# Side-chain substitutions in a minibinder for a PspA/IM30 family protein

The target was a PspA/IM30 family protein from Actinomycetota.

Target sequence: MSFLDKAKEKATQLAQQAKEKVDDVKDSRKADSLLDDLGRILYRQRTERGEPGDDAEIATLVSQLQALEAEGTPVLGKKDEPEVDVAPTLPPPAPPTTDA

Starting minibinder: SDHIFDKIIKLLEALLEALADYDGDDDVEEVLDEIIKILEKMAKDDDGYFEEIIRKIKKELEELEEEIKRYRREKEEEEEEQ

The predicted pose of the binder on its target:
């Protein structure tokens, strides 16, 4: 394979890598948005502003996050920062999500 | 959104065109220099979502530029021997 053929192949590989990474980024942005929505619902409930549809909305958001995670998106990521000598608490208990 | 992806692909297509026309001149190196500068600006402007892929592409293009410079030096040395 000549040098110029190798250079062209490299540029083509980079374009393919960029295409694959863009799809991963879109999924990560979606997961982050869904997690933000869950956080807003939690904050609303914790400050006495909960709404009747919150449980159904939580179930939908969790289902969407589970689908993304099943397809390989690291929804939880490795963003937990353990405190000194103490592992972070596991995620808060979720209420049952089957009201729908 | 998709505009970052479209930008990256258009930059790589411009590189492919320069490589297709490459005849030993420094036109490909000028294209690479410009692409690398654009990628650095894009990485600085990105809020972290594309930074990893942008920096990976930038690094690979910097390596390619070094290879092209070696190729040109070797070609110039061959021409001096003739």
């Amino acid at each position: 394979m000549s040098f110029l053929d190798k250079a062209k192949e490299k540029a083509t590989q980079l374009a393919q890598q960029a295409k694959e990474k863009v799809d991963d980024v879109k999924d990560s942005r979606k997961a982050d948005s869904l997690l933000d929505d869950l956080g807003r619902i939690l904050y609303r409930q914790r400050t006495e502003r909960g709404e009747p549809g919150d449980d159904a909305e939580i179930a939908t958001l969790v289902s969407q996050l589970q689908a993304l995670e099943a397809e390989g998106t690291p929804v939880l990521g490795k963003k937990d920062e353990p405190e000194v000598d103490v592992a972070p608490t596991l995620p808060p208990p979720a209420p049952p999500t089957t009201d729908a | 959104s998709d505009h970052i992806f479209d930008k990256i692909i258009k930059l790589l297509e411009a590189l492919l065109e320069a490589l297709a026309d490459y005849d030993g001149d420094d036109d490909v190196e000028e294209v690479l220099d410009e692409i690398i500068k654009i990628l650095e600006k894009m990485a600085k402007d990105d809020d972290g979502y594309f930074e990893e892929i942008i920096r990976k592409i930038k690094k690979e293009l910097e390596e390619l530029e070094e290879e092209i410079k070696r190729y040109r030096r070797e070609k110039e040395e061959e021409e001096e021997e003739q």

All structures and outcomes described here were computed, and none was measured.

## 1. D47P and F50L

The first round replaced binder loop residues Asp47 and Phe50, whose contacts were unknown because the starting design could not be placed reliably on the target. The variant ranked worse. Its placement was equally uncertain, so contacts offered no explanation, and the starting design remained the reference.

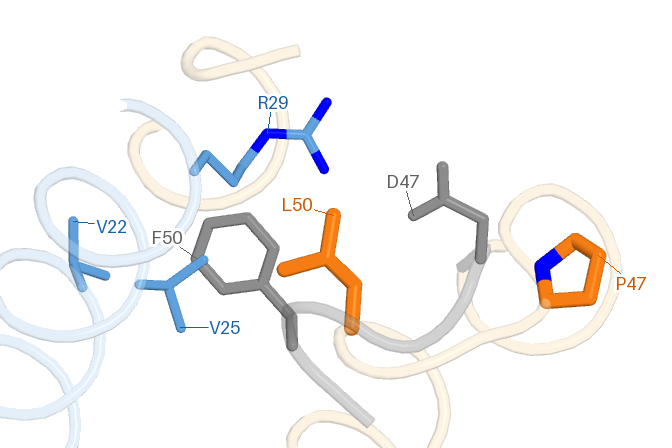
D47P and F50L with target Val22, Val25 and Arg29, showing old side chains in gray, new ones in orange and target residues in blue. In every panel, a dashed line is a polar contact in that particular model; the text counts only contacts that most of the models share.

## 2. Y22E and E67F

Binder Tyr22, in a loop, and Glu67, in helix 3, likewise had no assignable partners. Replacing them was predicted to be damaging. Again no dependable complex emerged, and both substitutions were dropped.

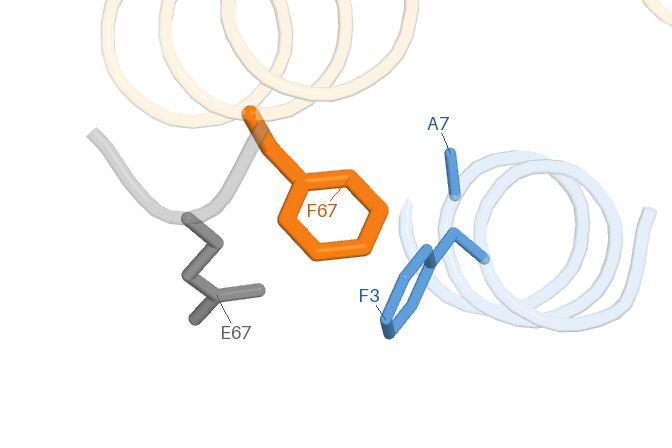
E67F with target Phe3 and Ala7.

## 3. K56N

Lys56 in binder helix 3, also without established contacts, became a shorter, neutral asparagine. Predicted binding was essentially unchanged. The binding mode stayed unresolved, and the reference kept its lysine.

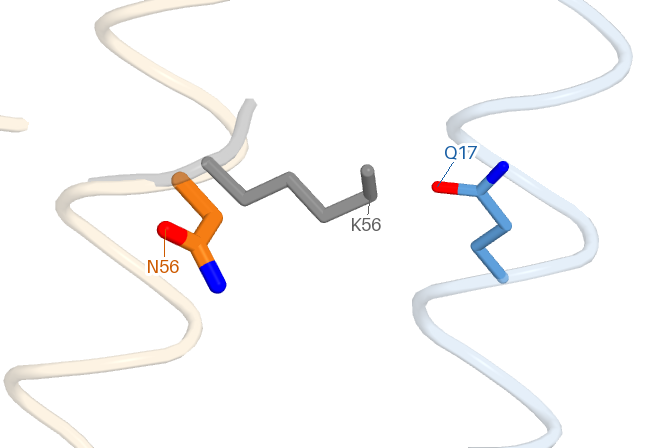
K56N with target Gln17.

## 4. A20D and F50Y

Binder Ala20 in helix 1 gained a carboxylate and loop residue Phe50 a hydroxyl, neither having known partners. The pair ranked better and became the reference. A credible complex now appeared, with Asp20 forming a salt bridge to target Lys8 and Tyr50 resting against target Val25. Charge pairing and ring packing may both have helped settle the binder.

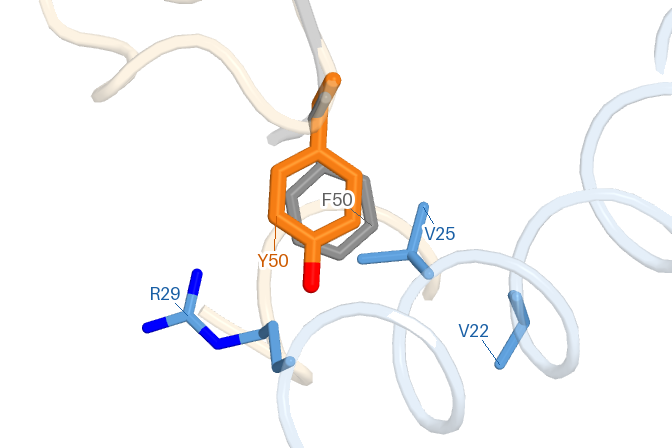
F50Y with target Val22, Val25 and Arg29.

## 5. K56H

Binder Lys56, which only grazed target Gln17, was changed to histidine. Predicted binding improved, and the substitution was kept. His56 formed a hydrogen bond with Gln17, perhaps because its ring presented a polar group more precisely than the flexible lysine had.

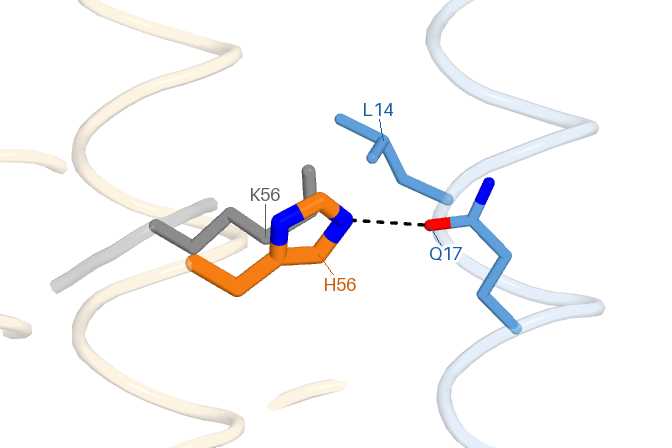
K56H with target Leu14 and Gln17.

## 6. E60P

Glu60 in binder helix 3 formed a salt bridge with target Lys10 and lay against target Leu14. Proline here ranked worse and was discarded. It still touched Leu14, but the salt bridge disappeared and helix 1 contacts shifted. Losing the charge pair, along with proline's tendency to distort helices, probably explained the decline.

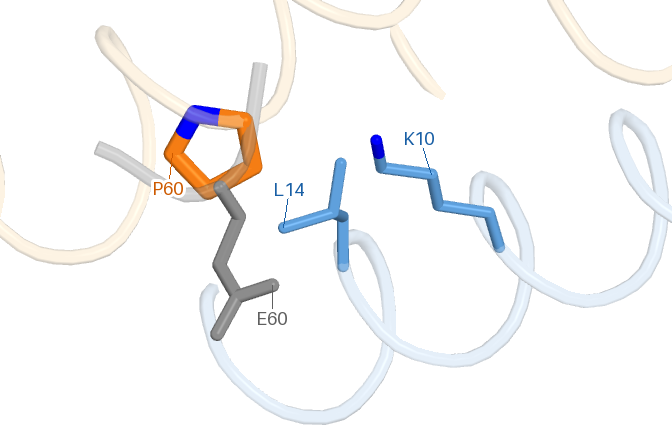
E60P with target Lys10 and Leu14.

## 7. F5N and E67L

In binder helix 1, Phe5 covered target Ala18 and Val22, while Glu67 in helix 3 met target Phe3. The double substitution was predicted to be severely damaging and was rejected. The binder lost its defined placement. A small polar amide seemed a poor replacement for a ring on a nonpolar patch, although E67L could also have contributed.

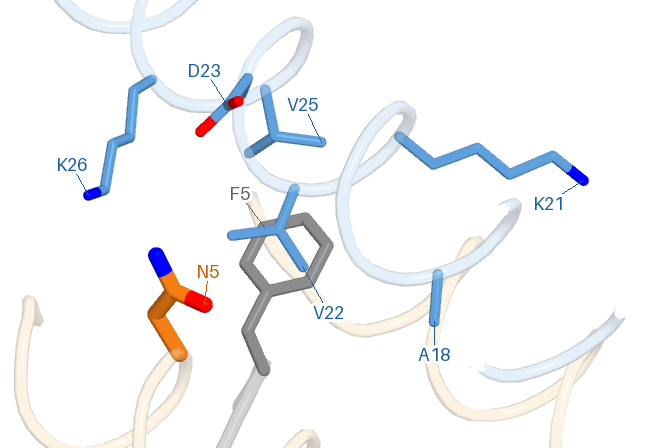
F5N with nearby target residues, including Ala18 and Val22.

## 8. L16A and I57L

Binder Leu16 in helix 1 contacted target Lys8 and Ala11, and Ile57 in helix 3 contacted target Leu14. The variant ranked better and became the reference.

Ala16 only brushed target Lys8, Ala11 and Thr12, while Leu57 retained the Leu14 contact. Binder Ile9 shifted from target Ala15 to Ala18, binder Glu13 gained a salt bridge to target Lys19, and binder Asp20 nestled against Lys8. Less bulk may have let helix 1 seat better, though neither substitution was tested alone.

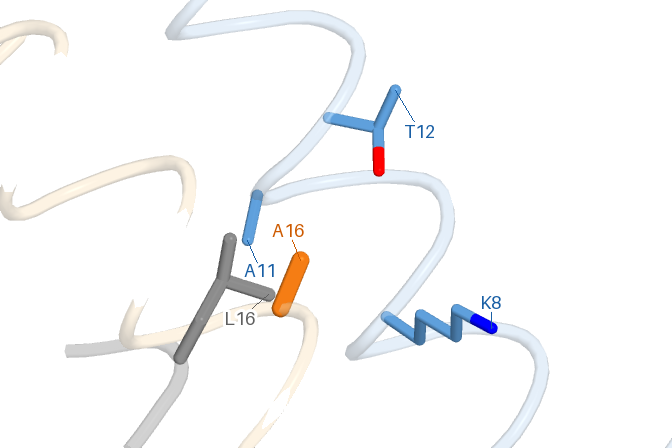
L16A with target Lys8, Ala11 and Thr12.

## 9. L12A and L15A

This round shortened binder Leu12, which touched target Leu14 and Ala15, and binder Leu15, which touched target Ala11. Predicted binding was sharply reduced, so both leucines stayed. The variant had no reliable placement, suggesting that alanines left too little of helix 1's hydrophobic face to cover this surface.

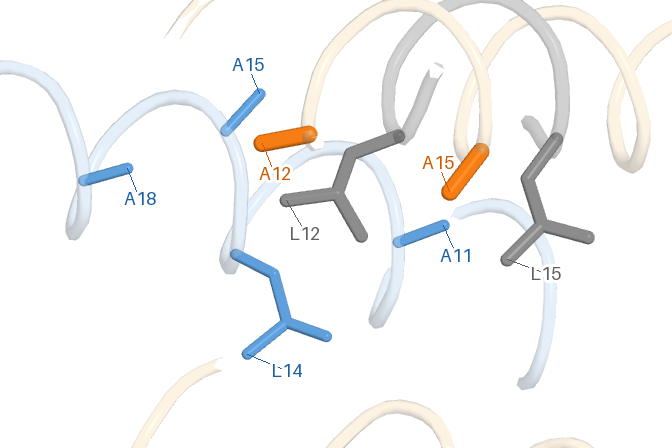
L12A and L15A with target Ala11, Leu14, Ala15 and Ala18.

## 10. I9D

Ile9 in binder helix 1 lay against target Ala18 and Lys19. Aspartate ranked far worse and was not retained. It made only glancing contact with target Ala15 and Lys19, and binder Phe5, Tyr49 and Ile53 also lost contacts. Despite the nearby positive charge, no salt bridge formed, so the site apparently favored nonpolar packing.

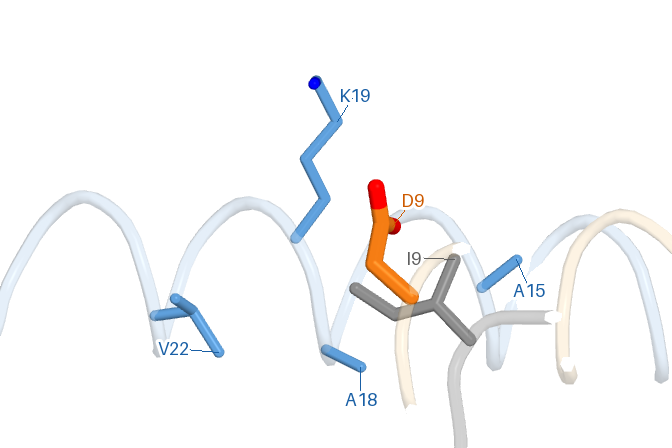
I9D with target Ala15, Ala18, Lys19 and Val22.

## 11. L12Y

Binder Leu12, next to target Leu14 and Ala15, became tyrosine. This was predicted to be highly damaging, and the reference stood. No trustworthy complex remained, possibly because the hydroxyl-tipped ring was too long or too polar for this hydrophobic site.

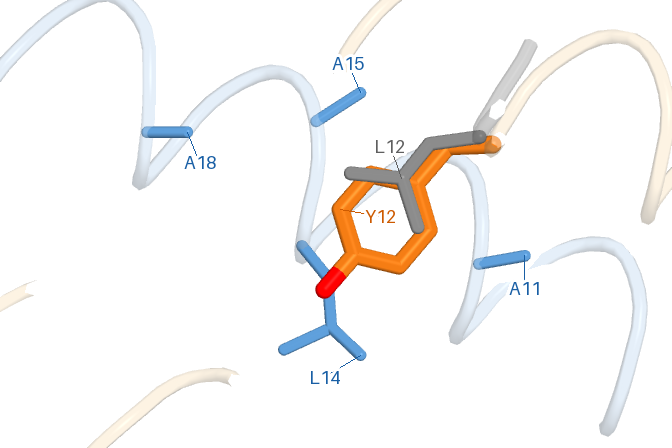
L12Y with target Ala11, Leu14, Ala15 and Ala18.

## 12. I9F and D20N

Binder Ile9, against target Ala18 and Lys19, was enlarged, and Asp20, paired with target Lys8, was neutralized. The combination ranked worse and was set aside.

Phe9 additionally reached target Val22, while Asn20 held Lys8 through a hydrogen bond in place of the salt bridge. Helix 3 gained contacts, but binder Asp2, Phe5 and Leu12 lost some. Crowding along helix 1 or the missing charge could have been responsible.

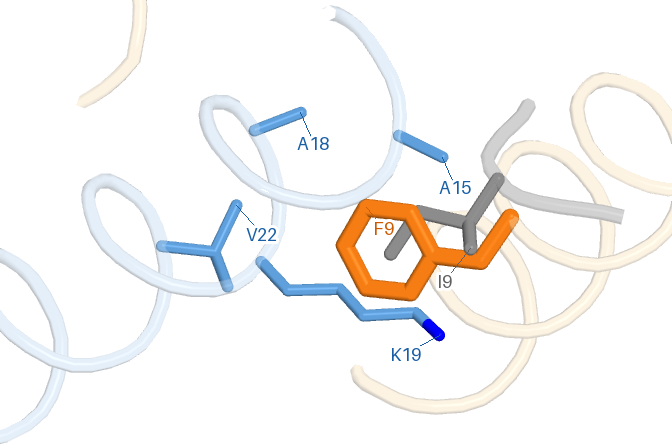
I9F with target Ala15, Ala18, Lys19 and Val22.

## 13. E13D, Y50F and E60R

Binder Glu13 formed a salt bridge with target Lys19, and binder Tyr50 covered target Val22 and Val25. Binder Glu60 met target Lys10 and Leu14. With all three replaced, predicted binding fell steeply, and none was kept. The complex became ill-defined. Arg60 might have repelled Lys10, but the shortened acid and missing hydroxyl were also possible causes.

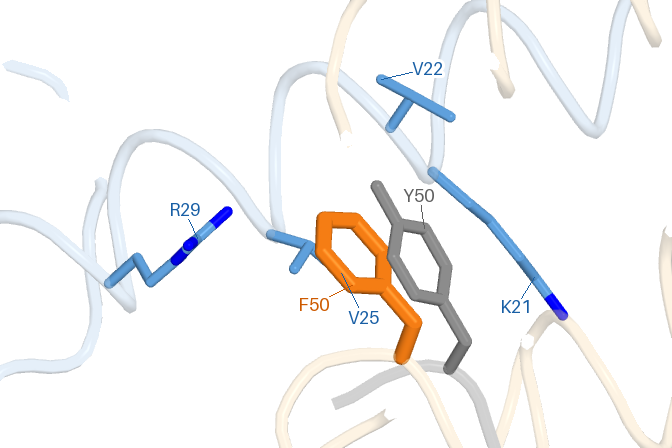
Y50F with target Lys21, Val22, Val25 and Arg29.

## 14. L12Y, Y49E and Y50F

Binder loop residue Tyr49 touched target Val25, Ser28 and Arg29 and hydrogen-bonded to target Asp32. It was replaced together with binder Leu12, beside target Leu14 and Ala15, and binder Tyr50, beside the target valines. The variant ranked much worse and was abandoned. It could not be placed reliably, but L12Y alone had done the same, so little could be inferred about the loop substitutions.

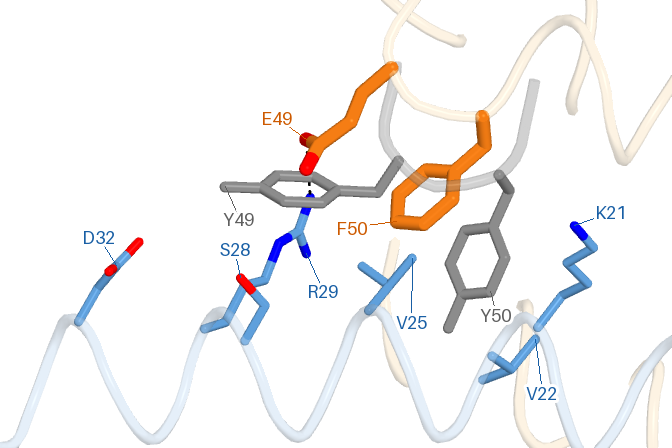
Y49E and Y50F with nearby target residues, including Val22, Val25, Arg29 and Asp32.

## 15. Y49D, I53M and I68F

Binder Tyr49, with the same contacts, now became aspartate. In binder helix 3, Ile53, touching target Gln17 and Lys21, became methionine, and Ile68, touching target Phe3, became phenylalanine. The set was predicted to be advantageous and became the reference.

Asp49 gave up target Ser28 and Asp32 but formed a salt bridge with Arg29. Met53 additionally reached target Ala18, and Phe68 brought an aromatic ring against Phe3. Each was a plausible contributor, though none was isolated.

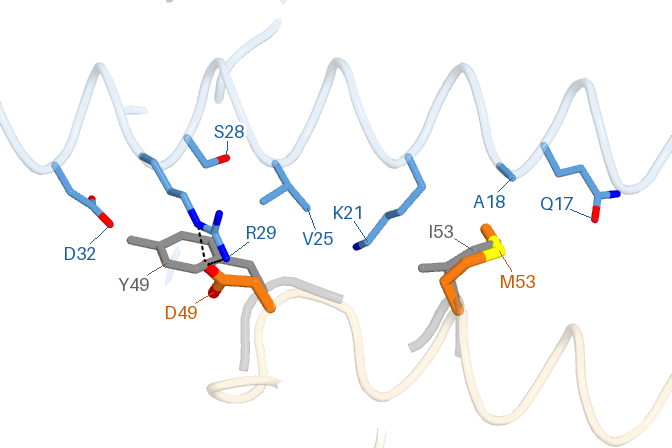
Y49D and I53M with nearby target residues, including Gln17, Ala18, Lys21 and Arg29.

## 16. L12F and M53E

Binder Leu12 adjoined target Leu14 and Ala15, while binder Met53 spanned target Gln17, Ala18 and Lys21. Replacing both reduced predicted binding, and the reference was retained. Phe12 preserved leucine's contacts, whereas Glu53 touched only Lys21, without a salt bridge. Lost packing at position 53 was a likely cause, although the larger ring may also have mattered.

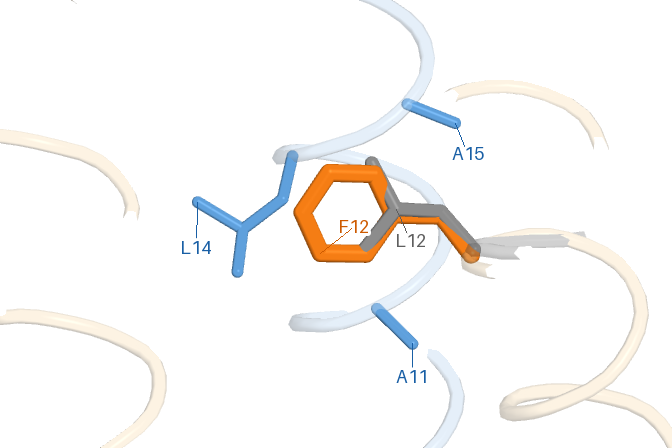
L12F with target Ala11, Leu14 and Ala15.

## 17. F5W

Binder Phe5, against target Ala18 and Val22, was enlarged to tryptophan. The substitution ranked better and was adopted. Trp5 kept the same partners, while binder Asp2 lost its salt bridge to target Arg29. The contacts alone did not explain the gain, but the broader ring may have covered the patch more fully.

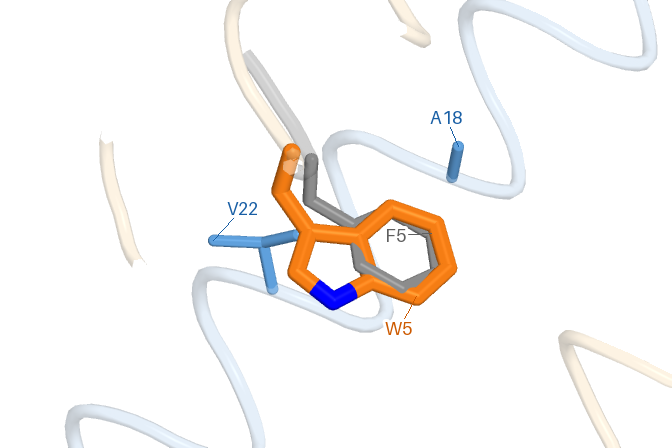
F5W with target Ala18 and Val22.

## What the target favors

The round 17 design was the best overall and ranked far better than the start, with a confidently predicted interface. It carried F5W, L16A, A20D, Y49D, F50Y, I53M, K56H, I57L and I68F.

Final minibinder: SDHIWDKIIKLLEALAEALDDYDGDDDVEEVLDEIIKILEKMAKDDDGDYEEMIRHLKKELEELEEEFKRYRREKEEEEEEQ

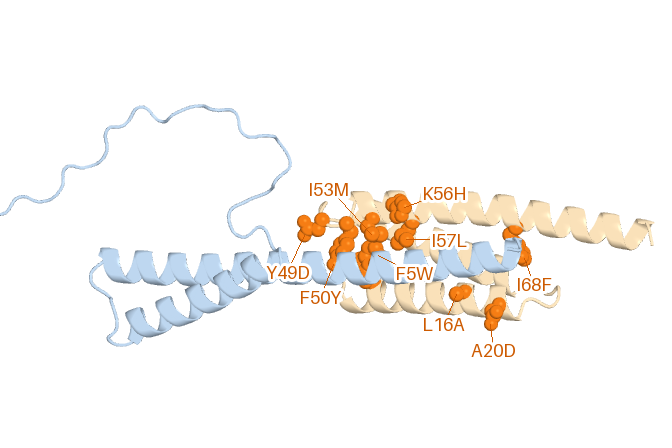
The final complex, with the target in pale blue, the binder in pale orange and side chains that differ from the start as orange spheres.

The predictions favored a nonpolar binder face along the target's helical stretch from Phe3 to Val25. In binder helix 1, this meant a large aromatic at 5, aliphatic side chains at 9, 12, 15 and 19, and possibly a small residue at 16. Binder Tyr50 covered the target valines, Met53 reached target Ala18, and leucines 57 and 61 met target Leu14. Binder Tyr22, Leu64, Glu67, Phe68 and Tyr71 gathered around target Phe3 and Leu4.

Around this face, the favored designs matched the target's positive charges with binder acids: Asp20 for Lys8, Glu60 for Lys10, and Asp47 and Asp49 for Arg29. Binder His56 supplied a hydrogen bond to target Gln17.

The predictions most clearly disfavored aspartate at binder position 9, tyrosine at 12 and proline at 60. With less certainty, since the substitutions came in groups, they also argued against shrinking the hydrophobic residues at 5, 12 and 15, placing an acid at 53, or removing the negative charges at 20 and 60.